Editing a nanobody against a putative pterin-4-alpha-carbinolamine dehydratase

The target is a putative pterin-4-alpha-carbinolamine dehydratase from Chlorobiales. The site comprises a helix near its N terminus, the following loop and a short strand, and the binder is a 125-residue nanobody.

Target sequence: MKTPLLSDSEIQQQLASLNGWTINGTVLEKKFSFVYKQGEPSPFMRGLFLVERIASLAEAADHHPDITLTYPAVTVQLTTHDSGGLTEKDFALAKRIDLIG

Starting nanobody: QVQLQESGGGLVQPGGSLRLSCAASGLTFYIVSMGWFRQAPGKEREFVAMIYTSDGKTDYADSVKGRFTISRDNGKNTVYLQMDSLKPEDTAVYYCAAILSSDYDSGSRRYTNSWGQGTQVTVSS

Predicted structure:
């Protein structure tokens, strides 16, 4: 019972509704960058806080991205492995992630 | 980098018409599709219409089918939205969007999007 792959036109339409995401082949990706700000936690810690929020959304959706945490950045990569590409699940989660900011 | 500039918004009475334009300019790029989204106060941005470069196919939101027409200037990076039979619920900021590809000739799917700054459409008596 695989979630259907989106057509190329559906992918273009869905991507147009997102903020700052890139499609690279079968992967929907966004990089969140952090710079030092006095009075705030380090870039690494602000990234970790974002990772925890994304993980909660992913768990609730039962759809999990690959997340990479580095000192200045969090990179989120979405694909639907069972379907072999991008599905509505990937874009739905990306939309919720955009709302965290 | 691509710059999108919307124009043609304004105030119009119900039943009236407006034509929005969006011109794309900037560095070398391949536009694979262009479209329009809108955002009313207190609401999320919603899809309105899209036109695809490869085959000229168009898609519309159900709420605007039969009233709005998207078109593209031949040989130019300009898209238009003809809005007829306007209703108060069409009141929103209208945003142009473009899907860009860096690898158009290779067939690889490498897409990003770009949005304009928006143009206000107000439908009121």
């Amino acid at each position: 019972m695989k979630t259907p792959l989106l057509s190329d036109s559906e992918i273009q339409q869905q991507l147009a509704s997102l903020n700052g995401w890139t499609i690279n082949g079968t992967v929907l990706e966004k990089k969140f960058s952090f710079v030092y700000k006095q009075g705030e936690p380090s870039p690494f810690m602000r990234g970790l806080f974002l990772v925890e929020r994304i993980a909660s959304l992913a768990e609730a959706a039962d759809h999990h991205p690959d997340i990479t945490l580095t000192y200045p950045a969090v990179t989120v990569q979405l694909t639907t492995h069972d379907s072999g590409g991008l599905t509505e699940k990937d874009f739905a989660l990306a939309k919720r992630i955009d709302l965290i900011g | 980098q691509v710059q999108l500039q919307e124009s043609g918004g304004g105030l119009v009475q119900p039943g009236g018409s407006l034509r929005l334009s969006c011109a794309a300019s900037g560095l070398t790029f391949y536009i694979v599709s262009m479209g329009w989204f809108r955002q009313a106060p207190g609401k999320e941005r919603e899809f309105v219409a899209m036109i695809y470069t490869s085959d000229g196919k168009t898609d519309y939101a159900d709420s605007v089918k039969g009233r709005f027409t998207i078109s593209r200037d031949n040989g130019k990076n300009t898209v238009y939205l003809q809005m007829d039979s306007l209703k108060p619920e069409d009141t929103a900021v209208y945003y142009c969007a473009a899907i860009l590809s860096s690898d158009y000739d290779s067939g690889s799917r490498r897409y990003t999007n770009s949005w304009g700054q928006g143009t206000q459409v107000t439908v009121s008596s």

Numbering runs sequentially along each chain and follows no antibody scheme. The target's helix presents D8, S9, Q12, Q13, L15, A16 and S17, and its strand presents T22, I23 and N24. All structures and binding outcomes here are computed rather than measured, so they may be mistaken. Each candidate is made from, and compared with, the best design so far, called the parent.

Q: Binder M50 in CDR2 rests against target Q12 and Q13, and I99 in CDR3 against target Q12, L15 and A16. Is M50K+I99L likely to make the binder stickier?

A: No, it is predicted to be far less sticky, and no reliable pose emerges. Burying a lysine's charge may be costly, but the two edits cannot be judged separately.

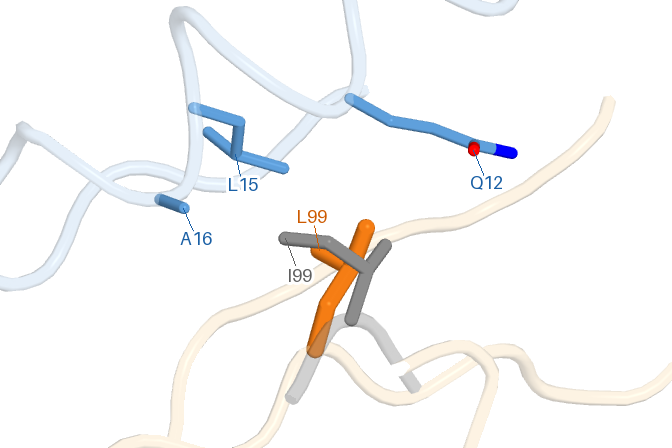
I99L beside target Q12, L15 and A16, with the old side chain gray, the new one orange and target residues blue. These views use one predicted model apiece and draw its polar contacts as dashes; the text goes by what most predictions agree on, which may be fewer bonds.

Q: Binder D59 grazes target Q13, while binder R109 forms a salt bridge with target D8, leans on I23 and bonds backbone to backbone with G25. Does D59F+R109Y reduce affinity?

A: Yes, predicted affinity falls sharply, and the binder's placement becomes uncertain. Either new ring might fit poorly, or the lost charges might matter.

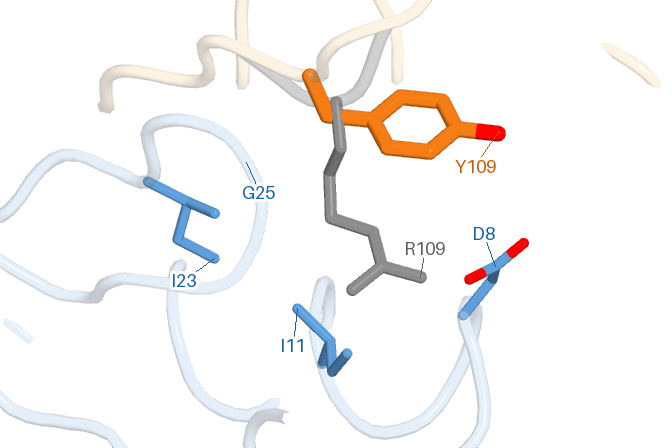
R109Y with target D8, I11, I23 and G25.

Q: Binder Y52 lies against target S9 and Q12 and hydrogen-bonds to the S9 backbone. With Y52K, would the binder hold on more firmly?

A: No, it is expected to hold far less firmly, with no dependable pose. A flexible, charged chain probably cannot replace a flat ring against the helix.

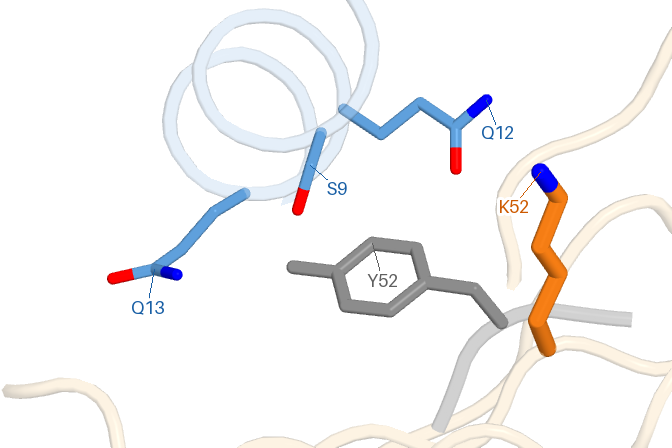
Y52K with target S9, Q12 and Q13.

Q: Binder V32 in CDR1 only brushes target Q12. Is V32Y likely to make the binder stickier?

A: No, the prediction is much weaker sticking. There is no trustworthy pose to inspect, but tyrosine may be too bulky here.

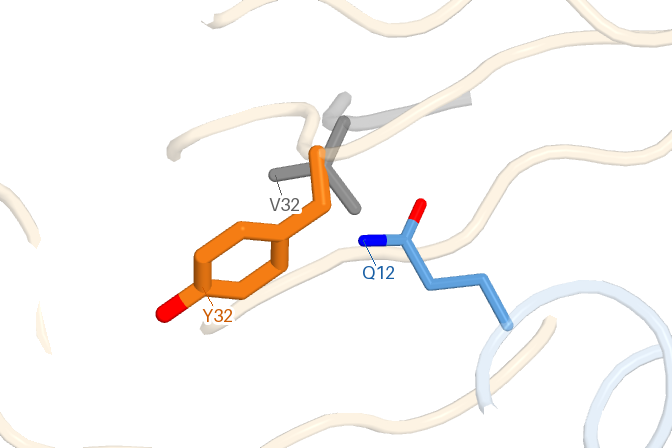
V32Y with target Q12.

Q: Binder R110 in CDR3 sits against target N24. Does R110L reduce affinity?

A: Yes, computed affinity drops steeply, and the complex has no clear arrangement. Leucine may lack the reach and polar tip that suit this side of the strand.

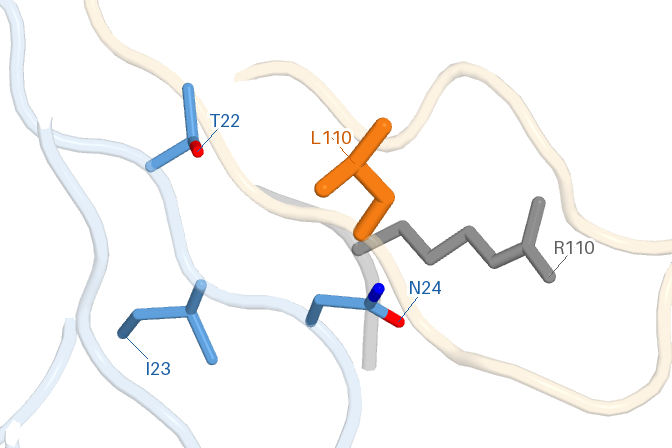
R110L with target T22, I23 and N24.

Q: Binder N113 touches target L15 and hydrogen-bonds to the backbone of L15 and L18. Would N113D give a firmer hold?

A: No, the predicted hold is far looser, and no convincing pose is found. Asparagine can donate hydrogen bonds to the carbonyl oxygens exposed at a helix end, whereas aspartate cannot and probably repels them.

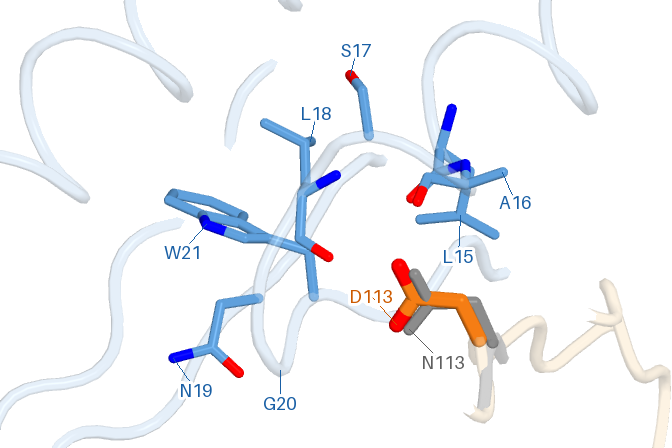
N113D, laid onto the parent's pose, with target residues L15 through W21.

Q: The parent is still the starting nanobody, whose V32 makes glancing contact with target Q12. Is V32A likely to make it stickier?

A: Yes, it is predicted to be stickier, and V32A is carried forward. Alanine also just brushes Q12, so the contacts do not explain the gain. Given the tyrosine result, a small side chain may let the binder's loops settle better.

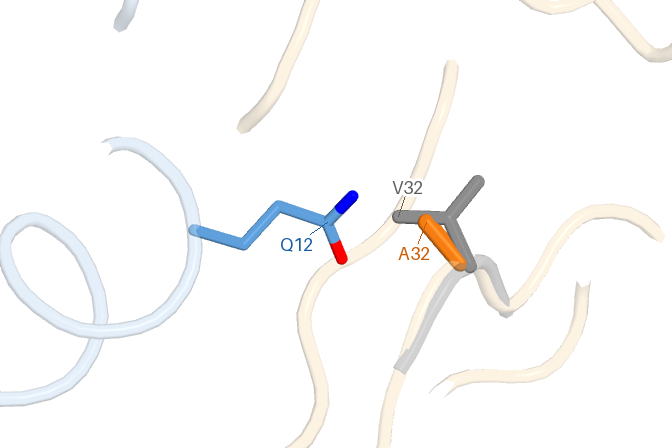
V32A with target Q12.

Q: Binder Y104 in CDR3 has no consistent contact with the target. Does Y104L reduce affinity?

A: No, modelled affinity increases, and Y104L joins the parent. The leucine meets target N24, binder Y111 gains a hydrogen bond to target Q12, and binder N113 regains contact with target L15. Binder R109 loses its salt bridge to target D8 and its packing against I23 and G25. The smaller residue may help CDR3 reseat along the strand.

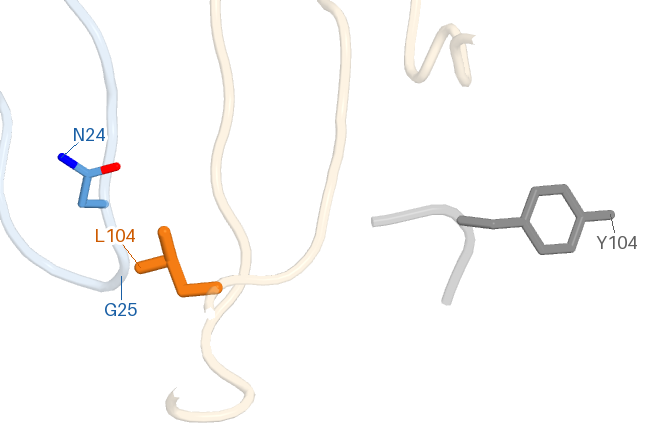
Y104L with target N24 and G25, the old binder laid onto the new pose.

Q: Binder Y52 still covers target S9 and Q12 and bonds to the S9 backbone. With Y52F, would the binder hold on more firmly?

A: No, the expected hold is about the same, so the parent stays. Phenylalanine keeps the packing without the hydrogen bond, and binder M50 loses contact with target A16. The ring appears to matter more than its hydroxyl.

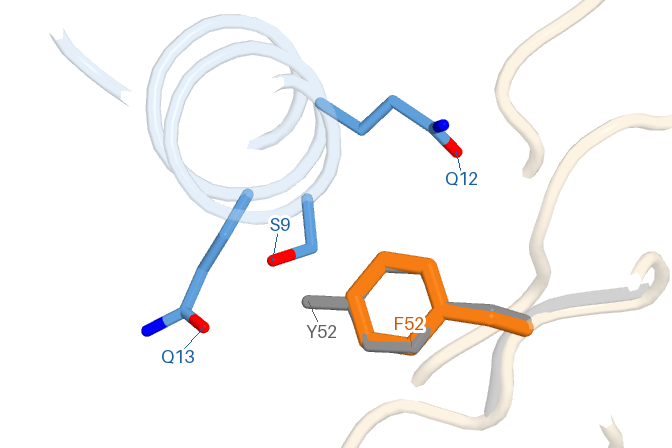
Y52F with target S9, Q12 and Q13.

Q: In this parent, binder R110 lies against target T22. Is R110N likely to make the binder stickier?

A: No, it is predicted to be less sticky. Asparagine only skims target I23 and N24, while binder L104 loses target N24 and binder N113 loses its packing against target L15. Binder R109 gains the salt bridge to target D8 and contact with I11 and I23, apparently without making up the difference. As with leucine, the shorter side chain may fail to span the strand.

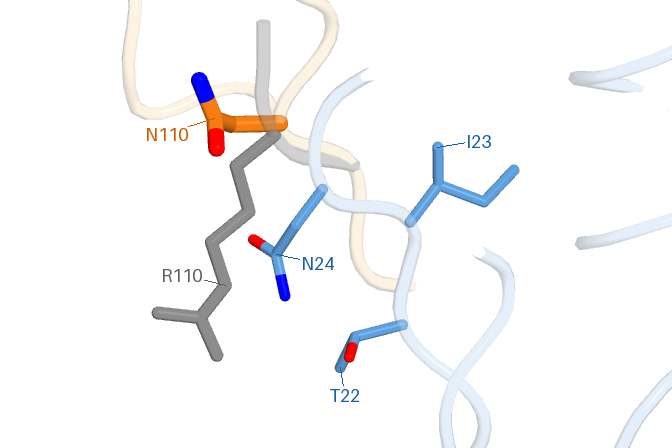
R110N with target T22, I23 and N24.

Q: Binder S33 hydrogen-bonds to target Q12. Binder Y111 hydrogen-bonds to target D8 and Q12, presses against both as well as I11 and I23, and pairs with the I23 backbone. Does S33Y+Y111L reduce affinity?

A: Yes, predicted affinity decreases greatly, leaving no reliable pose. A ring replacing the small serine could crowd Q12, and leucine cannot make tyrosine's side-chain hydrogen bonds, but this candidate cannot apportion the loss.

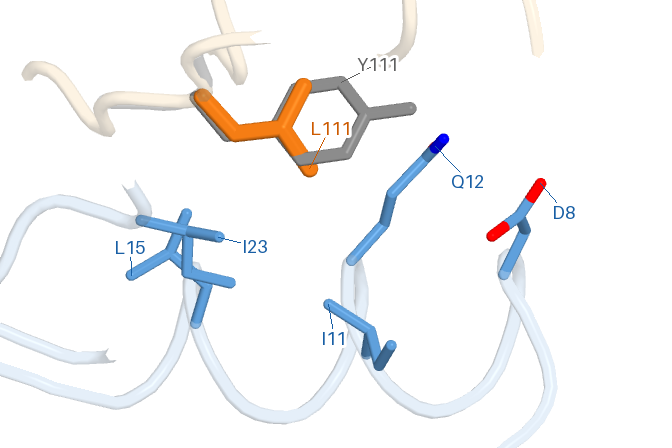
Y111L with target D8, I11, Q12, L15 and I23.

Q: The ring of binder Y52 rests on target S9 and Q12. Would Y52R give a firmer hold?

A: No, the computed hold is far weaker. Arginine scarcely reaches S9, binder M50 loses target Q12 and A16, and binder Y111 no longer packs against target D8. Together with the lysine and phenylalanine results, this suggests that the position needs an uncharged ring.

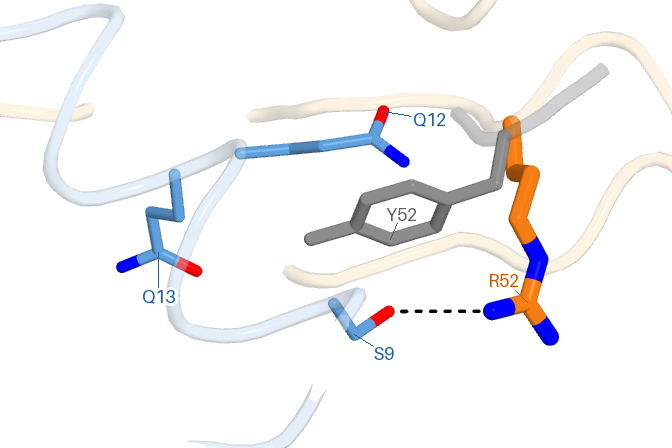
Y52R with target S9, Q12 and Q13.

Q: Binder Y111 contacts target D8, I11, Q12 and I23. Is Y111L alone likely to make the binder stickier?

A: Yes, it is predicted to be stickier, and the edit is kept. Leucine retains the packing and backbone hydrogen bond with target I23 and gives up the rest, while binder R109 recovers its salt bridge to target D8. Removing the ring may open up access to D8. The earlier loss with S33Y+Y111L, made from the same parent, now points to S33Y, at least in that pairing.

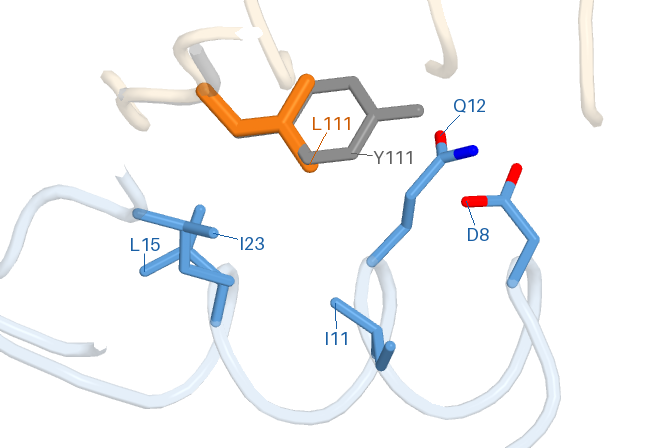
Y111L with target D8, I11, Q12, L15 and I23.

Q: Binder I99 nestles against target Q12, L15 and A16. Does I99V reduce affinity?

A: No, predicted affinity is about steady, and the parent keeps isoleucine. Valine loses L15 but still meets Q12 and A16, which seems to be enough.

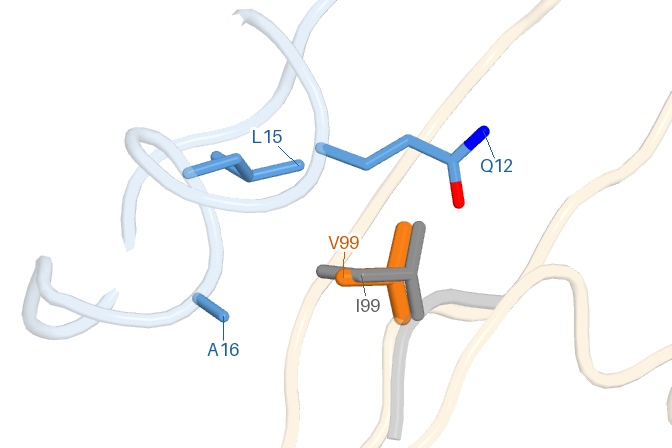
I99V with target Q12, L15 and A16.

Q: Binder S108 in CDR3 lightly touches target G25. With S108T, would the binder hold on more firmly?

A: No, it is expected to hold about as firmly as before, and the edit is dropped. Threonine makes contact with target N24, but a methyl group at the rim of the site probably adds little.

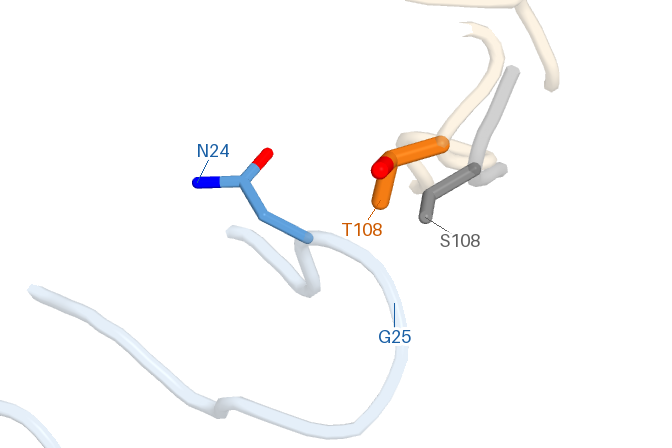
S108T with target N24 and G25.

Q: In CDR2, binder T53 has no lasting target contact, and binder D59 grazes target S9 and Q13. Is T53F+D59N likely to make the binder stickier?

A: Yes, the prediction is a stickier binder, and both edits enter the parent. N59 hydrogen-bonds to target Q13, while F53 still makes no regular contact. The bond between two neutral amides is a plausible cause, although an indirect effect of F53 cannot be excluded.

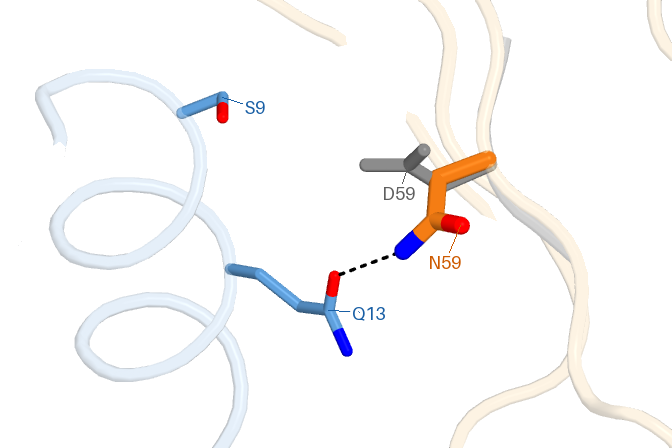
D59N with target S9 and Q13.

Q: Binder A32 just brushes target Q12, and binder L104 rests on target N24. Does A32K+L104M reduce affinity?

A: Yes, modelled affinity decreases, so the parent stands. Lysine lies against Q12, but methionine has no stable target contact. Crowding at binder position 32, the lost contact with N24, or both could be responsible.

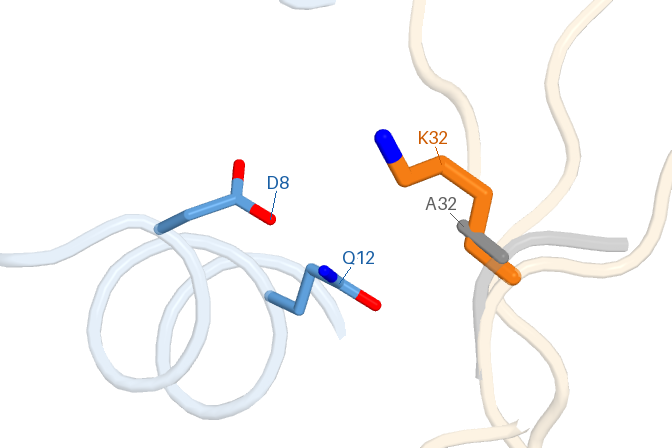
A32K with target D8 and Q12.

The best design overall carries V32A+T53F+D59N+Y104L+Y111L. It is predicted to bind far better than the starting nanobody, and its interface is modelled with confidence.

Final sequence: QVQLQESGGGLVQPGGSLRLSCAASGLTFYIASMGWFRQAPGKEREFVAMIYFSDGKTNYADSVKGRFTISRDNGKNTVYLQMDSLKPEDTAVYYCAAILSSDLDSGSRRLTNSWGQGTQVTVSS

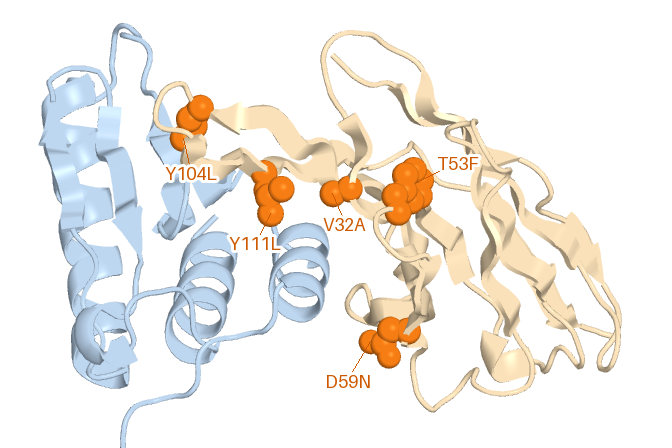
The whole final complex, with the target pale blue, the binder pale orange and the side chains that differ from the start as orange spheres.

Along the target's helix, the predictions favor uncharged binder side chains around Q12 and Q13. They favor an aromatic ring at binder position 52, either tyrosine or phenylalanine, a small residue at 32, and isoleucine or valine at 99. Binder S33 and N59 supply hydrogen bonds to target Q12 and Q13 respectively, though N59 is tested only alongside F53. Binder F37, F47 and M50 complete the packing. Where the helix ends, binder N113 and W115 bond to the target's backbone, and a neutral hydrogen-bond donor appears important at 113.

Along the target's strand, the predictions favor a CDR3 that pairs backbone to backbone with target I23 and G25. Leucine suits binder positions 104 and 111, against target N24 and I23 respectively. Arginine suits binder position 110, where in the final design it lies on target T22 and hydrogen-bonds to N24. Binder R109 forms a salt bridge with target D8, although that bridge alone does not track predicted affinity.

The predictions disfavor a positive charge at binder position 52, a negative charge at 113, leucine or asparagine at 110, and bulk at 32 and probably at 33. Fit appears to matter more than the number of contacts, since leucine at 111 touches less of the target than tyrosine does and is still predicted to bind better.